# Side-chain substitutions in a nanobody designed against a Bacteroidota protein

The target was a carboxypeptidase regulatory-like domain-containing protein from Bacteroidota, possibly represented by a single domain. The site lay across several of its strands and adjoining loops, mixing polar, charged and hydrophobic side chains.

Target sequence: MKFTGIKLAAITFAAAGLFAFNSLRSGSIKGTVSPAEGGVRAWAESSTDTLRAPVINGSYEITDAKPGSYKVIIEAKPPYKNAAKDGITVTDGQAADAGEIKLEK

Starting nanobody: QVQLVESGGGLVQAGGSLRLSCAASGSTSDISRMGWYRQAPGKERELVAAILLSIGSTYYADSVKGRFTISRDNAKNTVYLQMNSLKPEDTAVYYCAALEIFSESPYWGQGTQVTVSS

Folding the sequences together gives this model.
Amino acid sequence: MKFTGIKLAAITFAAAGLFAFNSLRSGSIKGTVSPAEGGVRAWAESSTDTLRAPVINGSYEITDAKPGSYKVIIEAKPPYKNAAKDGITVTDGQAADAGEIKLEK
Amino acid sequence: QVQLVESGGGLVQAGGSLRLSCAASGSTSDISRMGWYRQAPGKERELVAAILLSIGSTYYADSVKGRFTISRDNAKNTVYLQMNSLKPEDTAVYYCAALEIFSESPYWGQGTQVTVSS
């Protein structure tokens, strides 16, 4: 959300006081699950937030993820066990890719 | 079926320190996040500090940054809140909370009173 083509780092915008140069934007967390039919939902947890999205055809995208560090947990259906991946970092406005999570029985 | 027991509250002079403890018992293997909330009389309960147990990332409210530190023991069943440079404005009942994976409803402790006198 910046209007100036010159700026990026810099120009003038301000609401209160000197100005606001940057607001951190929500990003997303995406990934895949194998086998594709084994996952029900993907969950993302940070120190402050818990988010989720369905797994559809082995893929998911969790939206509205504030910047930070997340643990992704796949809620699996029998005979598969839940699986997790730590250390997924979301940065300002970016999609983080958690990669493939393989489910085990 | 998680139970949380807080301890360490009390009366302290402004500028002093307290260390709160929260021990989790019961079915604790699925706890993913723990934190401290506080509620002063006439105010809403507010999040003070939290920790994601898997990777140790933390959050602090702006009003306590630099003064309070959340930490956990190696077994990950107990969290602490070290409270330094206490101010009268920190007076509140402090509650421990724990959230399990796949849940949006935390477990709560019964609270411990912290009173900071000027």

Residues were numbered sequentially along each chain, without an antibody numbering scheme. All structures and effects came from comparing computed models of the interface, and none was measured. Each mutant was built on, and compared with, the best design so far, termed the incumbent.

## 1. Tyr59 to Phe

Tyr59, in the binder's CDR2, rested against the target's Thr48. In the predictions, the Phe mutant looked about as good as the starting design, which remained the incumbent. The ring still met Thr48, suggesting that the hydroxyl contributed little.

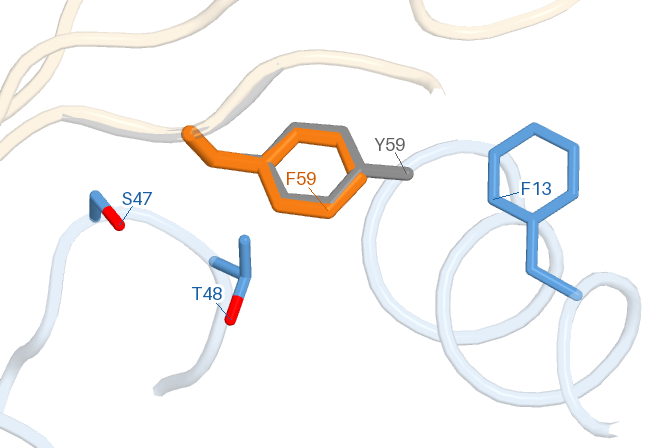
Tyr59 to Phe near Ser47 and Thr48, the old binder overlaid on the new pose, with the old side chain gray, the new orange and target residues blue. These views use one predicted model apiece and draw its polar contacts as dashes; the text goes by what most predictions agree on, which may be fewer bonds.

## 2. Glu100 to Val

Glu100, in CDR3, only grazed the target's Glu45. Substitution with Val was predicted to stabilize the complex and was carried forward. Valine made equally marginal contact, so packing did not explain the gain; removing a negative charge near another may have relieved repulsion.

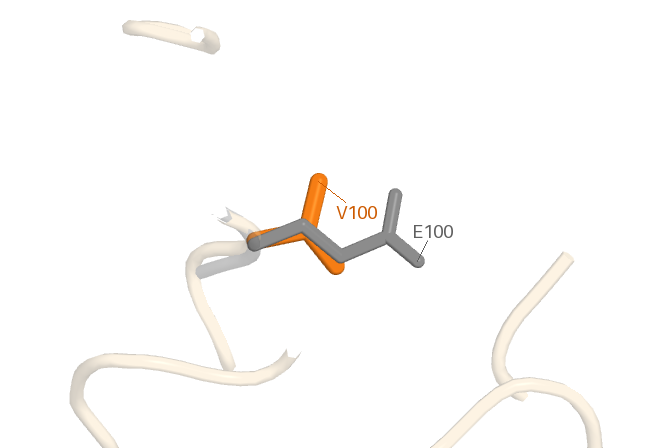
Glu100 to Val, with no target residue close enough to be drawn.

## 3. Glu104 to Phe

Glu104, also in CDR3, formed a salt bridge with the target's Arg52. Against the incumbent, the Phe mutant was computed to be far better, and it took over. The ring lay against Trp43, Thr50 and Arg52 of the target. Aromatic rings pair well with both tryptophan and arginine, and this broader contact probably outweighed an ion pair weakened by water.

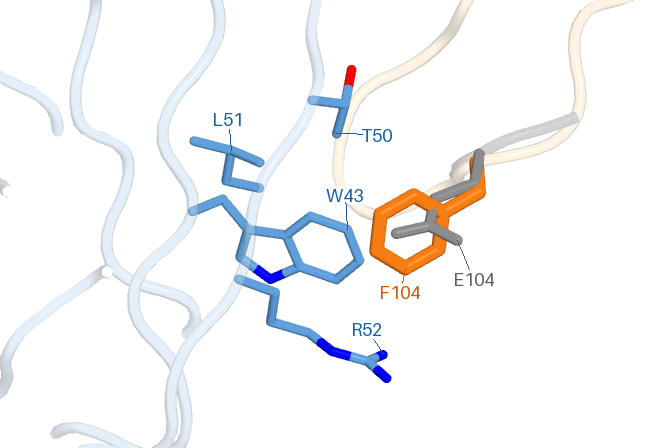
Glu104 to Phe beside the target's Trp43, Thr50 and Arg52.

## 4. Arg33 to Leu

In the incumbent, Arg33 of CDR1 formed a salt bridge with the target's Glu45 and hydrogen bonds to Thr50 and the backbone of Ser46 and Asp49, while lying along Ser47, Thr48 and Asp49. The Leu mutant looked like a large step backward in the models and was discarded. No reliable pose emerged, plausibly because leucine offered neither the charge nor the hydrogen-bond donors this polar loop required.

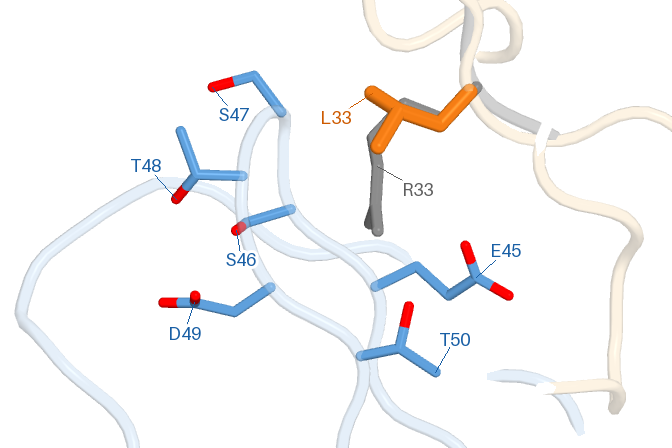
Arg33 to Leu, overlaid on the earlier pose beside target residues Glu45 through Thr50.

## 5. Phe102 to Trp

Phe102, in CDR3, sat against the target's Trp43, Ile73, Glu75 and Asn82. Substitution with Trp was predicted to destabilize the complex severely and was not kept. Tryptophan touched the same residues, but the binder's Ser54 lost its hydrogen bond to Asp86, while Arg33 gained one to the Thr48 backbone. The larger ring may have nudged the nanobody out of register.

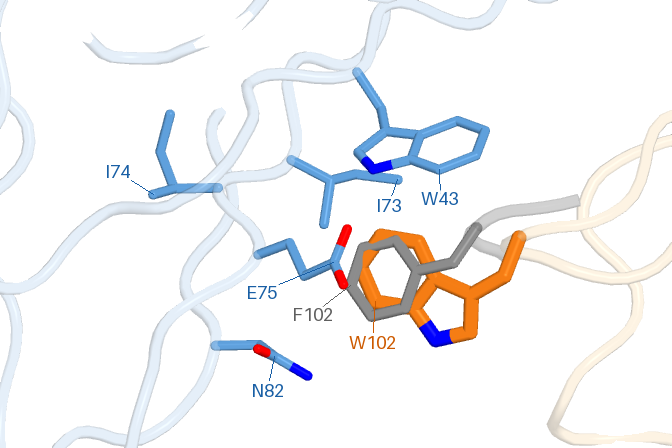
Phe102 to Trp among the target's Trp43, Ile73, Glu75 and Asn82.

## 6. Phe102 to Ser

The same ring, seated on the target's Trp43, Ile73 and their neighbours, was next replaced by serine. The mutant was computed to be far worse than the incumbent, which stood. It could not be placed with confidence, presumably because a small polar residue left the hydrophobic patch uncovered.

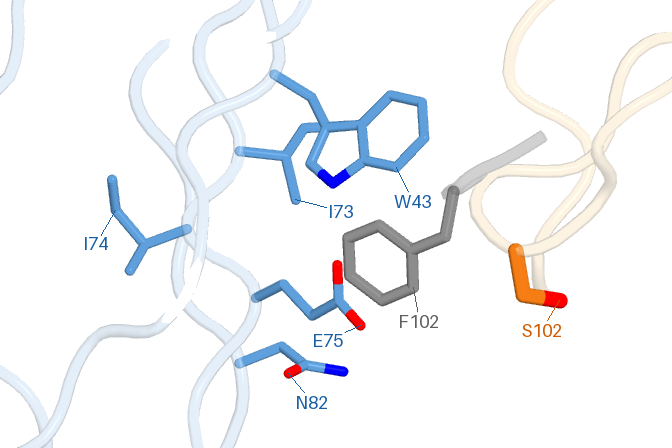
Phe102 to Ser, overlaid on the earlier pose near the target's Trp43 and Ile73.

## 7. Phe104 to Asp

The binder's Phe104 covered the target's Trp43, Thr50 and Arg52. In the predictions, the Asp mutant looked like a major setback, and Phe was retained. Aspartate formed a salt bridge with Arg52, and the binder's Arg33 gained a hydrogen bond to the Ser47 backbone, but the ring's packing was gone. With both acids inferior to Phe, covering this surface appeared more valuable than pairing its charge.

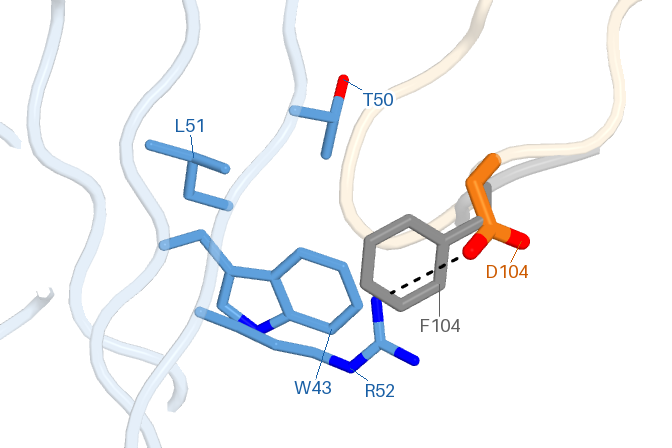
Phe104 to Asp beside the target's Trp43, Thr50 and Arg52.

## 8. Ile55 to Trp

Ile55, in CDR2, leaned on the target's Ser69 and Asp86. Substitution with Trp was expected to weaken the complex greatly, so the incumbent stayed. The nanobody adopted a different pose, with tryptophan against Glu45, Ser46, Ser47, Ser69 and Tyr70, suggesting that the ring was too bulky for the original arrangement.

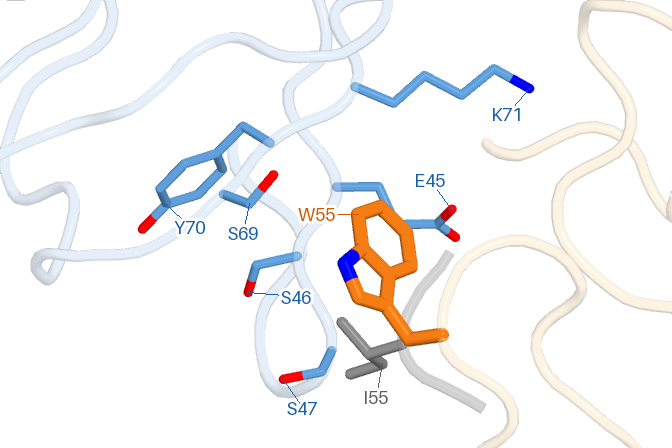
Ile55 to Trp near the target's Glu45, Ser47, Ser69 and Tyr70, with the old binder overlaid on the new pose.

## 9. Ser54 to Glu

Ser54, in CDR2, touched the target's Lys71 and hydrogen-bonded to Asp86. Relative to the incumbent, the Glu mutant was modelled as far worse and was dropped. Its binding geometry was uncertain. Although glutamate might have paired with Lys71, it probably crowded the site and put a like charge beside Asp86.

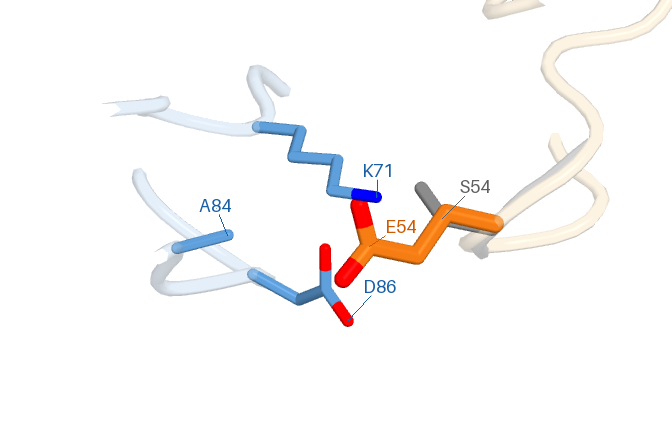
Ser54 to Glu, overlaid on the earlier pose near the target's Lys71 and Asp86.

## 10. Ser32 to Val

Ser32, in CDR1, donated a hydrogen bond to the target's Glu45. The Val mutant looked like an improvement in the models and became the incumbent. Valine packed against Glu45 instead. The hydrogen bond may have been dispensable because the binder's Arg33 already engaged that carboxylate, leaving room for a nonpolar contact to help.

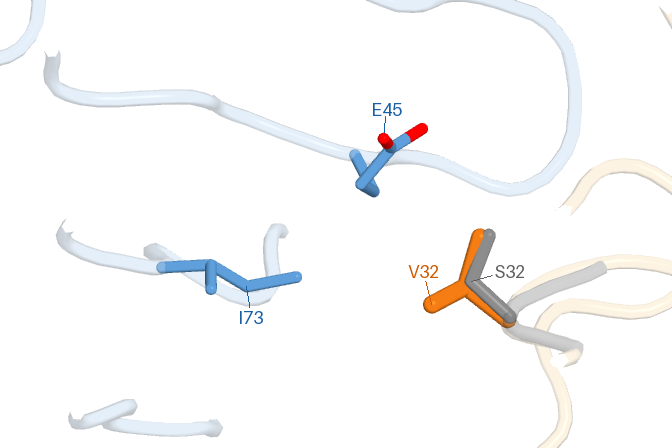
Ser32 to Val near the target's Glu45 and Ile73.

## 11. Arg33 to Tyr

The binder's Arg33 still held its salt bridge to Glu45 and its hydrogen bonds along the adjoining target loop. Substitution with Tyr was predicted to destabilize the complex sharply and was rejected. As with leucine, no dependable pose resulted. One hydroxyl on a rigid ring apparently could not replace a flexible, charged group with several donors.

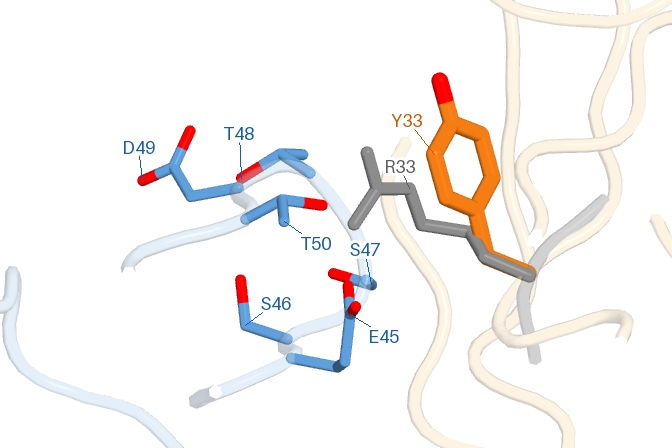
Arg33 to Tyr, overlaid on the earlier pose beside target residues Glu45 through Thr50.

## 12. Ser57 to Gly

Ser57, in CDR2, only brushed the target's Ser47 and Ser69. The Gly mutant was computed to fall far below the incumbent and was set aside. It gave no trustworthy pose, which such faint contacts did not explain. Glycine may have loosened the loop that presented Ser54.

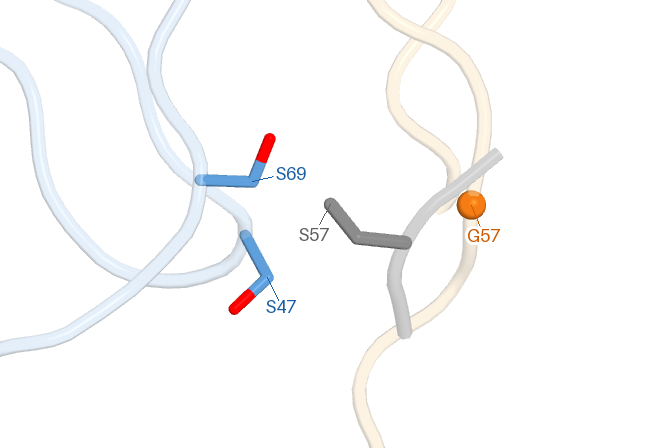
Ser57 to Gly near the target's Ser47 and Ser69.

## 13. Phe102 to Val

The binder's Phe102 remained in contact with the target's Trp43, Ile73, Glu75 and Asn82. In the predictions, the Val mutant looked much poorer, and Phe stayed. The complex could not be modelled confidently. Together with Ser and Trp, this suggested that hydrophobicity alone was insufficient and that the patch selected for size and shape.

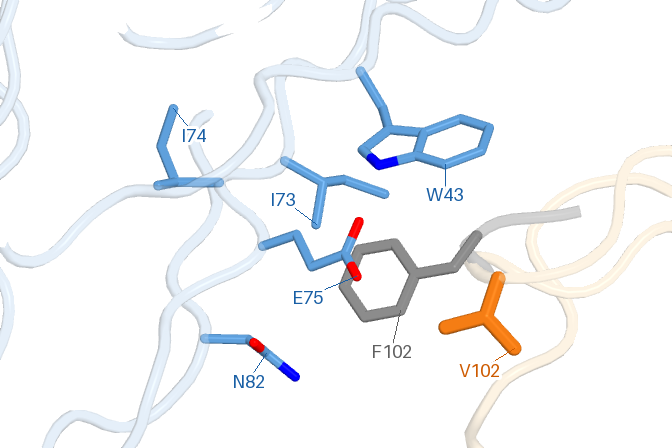
Phe102 to Val, overlaid on the earlier pose near the target's Trp43 and Ile73.

## 14. Ile55 to Ser

In the current incumbent, Ile55 touched the target's Tyr70 as well as Ser69 and Asp86. Substitution with Ser left the predicted stability essentially unchanged and was not adopted. Serine scarcely reached Asp86, and the binder's Leu52 lost contact with Ser47, implying that these contacts contributed little.

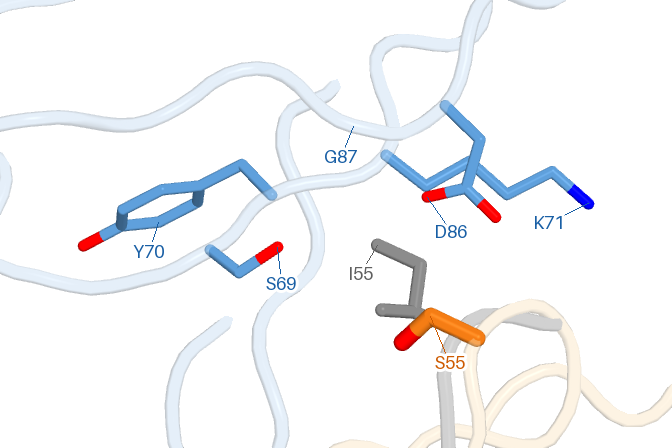
Ile55 to Ser near the target's Ser69, Tyr70 and Asp86.

## 15. Ser54 to Met

The binder's Ser54, lying against the target's Lys71 and hydrogen-bonded to Asp86, was replaced by methionine. The mutant was computed to be far worse than the incumbent and was not kept. Again, no credible pose was found. Since methionine is uncharged, the likelier fault shared with glutamate was excess length or loss of the hydroxyl.

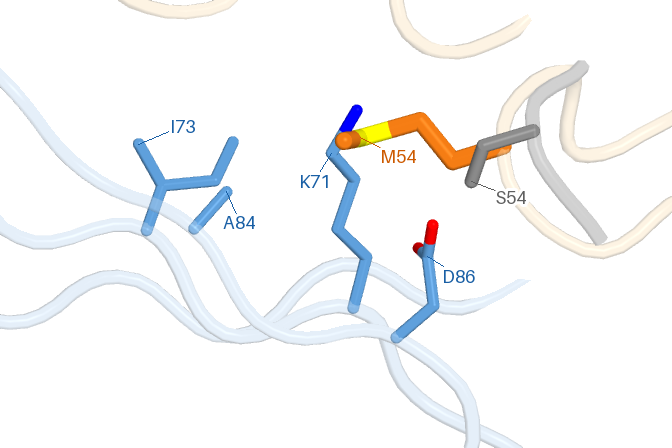
Ser54 to Met, overlaid on the earlier pose near the target's Lys71 and Asp86.

## 16. Ile55 to Leu

The binder's Ile55, resting on the target's Ser69, Tyr70 and Asp86, was exchanged for its isomer leucine. In the models, this mutant looked equivalent, and the incumbent was retained. Leucine kept those contacts and added Gly87 to no evident benefit, consistent with a position that tolerated small and medium side chains.

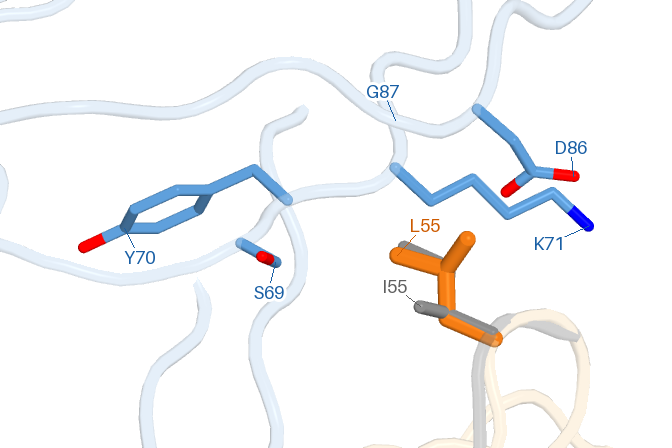
Ile55 to Leu near the target's Ser69, Tyr70, Asp86 and Gly87.

## The resulting design and the target's preferences

The best design combined Ser32 to Val, Glu100 to Val and Glu104 to Phe. It was predicted to be far better than the starting nanobody, with a confidently modelled interface.

Final nanobody: QVQLVESGGGLVQAGGSLRLSCAASGSTSDIVRMGWYRQAPGKERELVAAILLSIGSTYYADSVKGRFTISRDNAKNTVYLQMNSLKPEDTAVYYCAALVIFSFSPYWGQGTQVTVSS

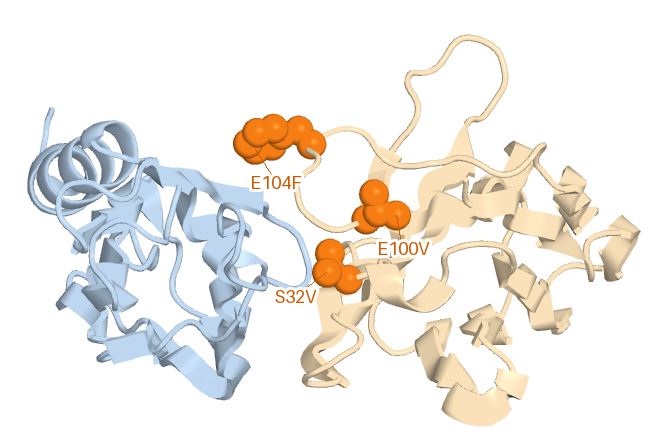
The final complex, with the target pale blue, the binder pale orange and side chains differing from the start shown as orange spheres.

The predictions favored an interface carried by four binder positions. Arg33 supplied charge and hydrogen bonds to the target segment from Glu45 to Thr50, and Ser54 offered a small donor to Asp86. Phe102 fitted the patch around Trp43 and Ile73, while Phe104 covered Trp43, Thr50 and Arg52. Near the target's Glu45, valine was preferred to serine at binder position 32 and to glutamate at 100. Position 55 accepted Ile, Leu or Ser, and position 59 either Tyr or Phe. The binder's Leu52 and Ile101 also made contact but were never varied.

The predictions argued against uncharged replacements for Arg33, long side chains at 54, Trp at 55, Gly at 57, residues larger or smaller than Phe at 102, and acids at 104, even when these formed a salt bridge with the target's Arg52.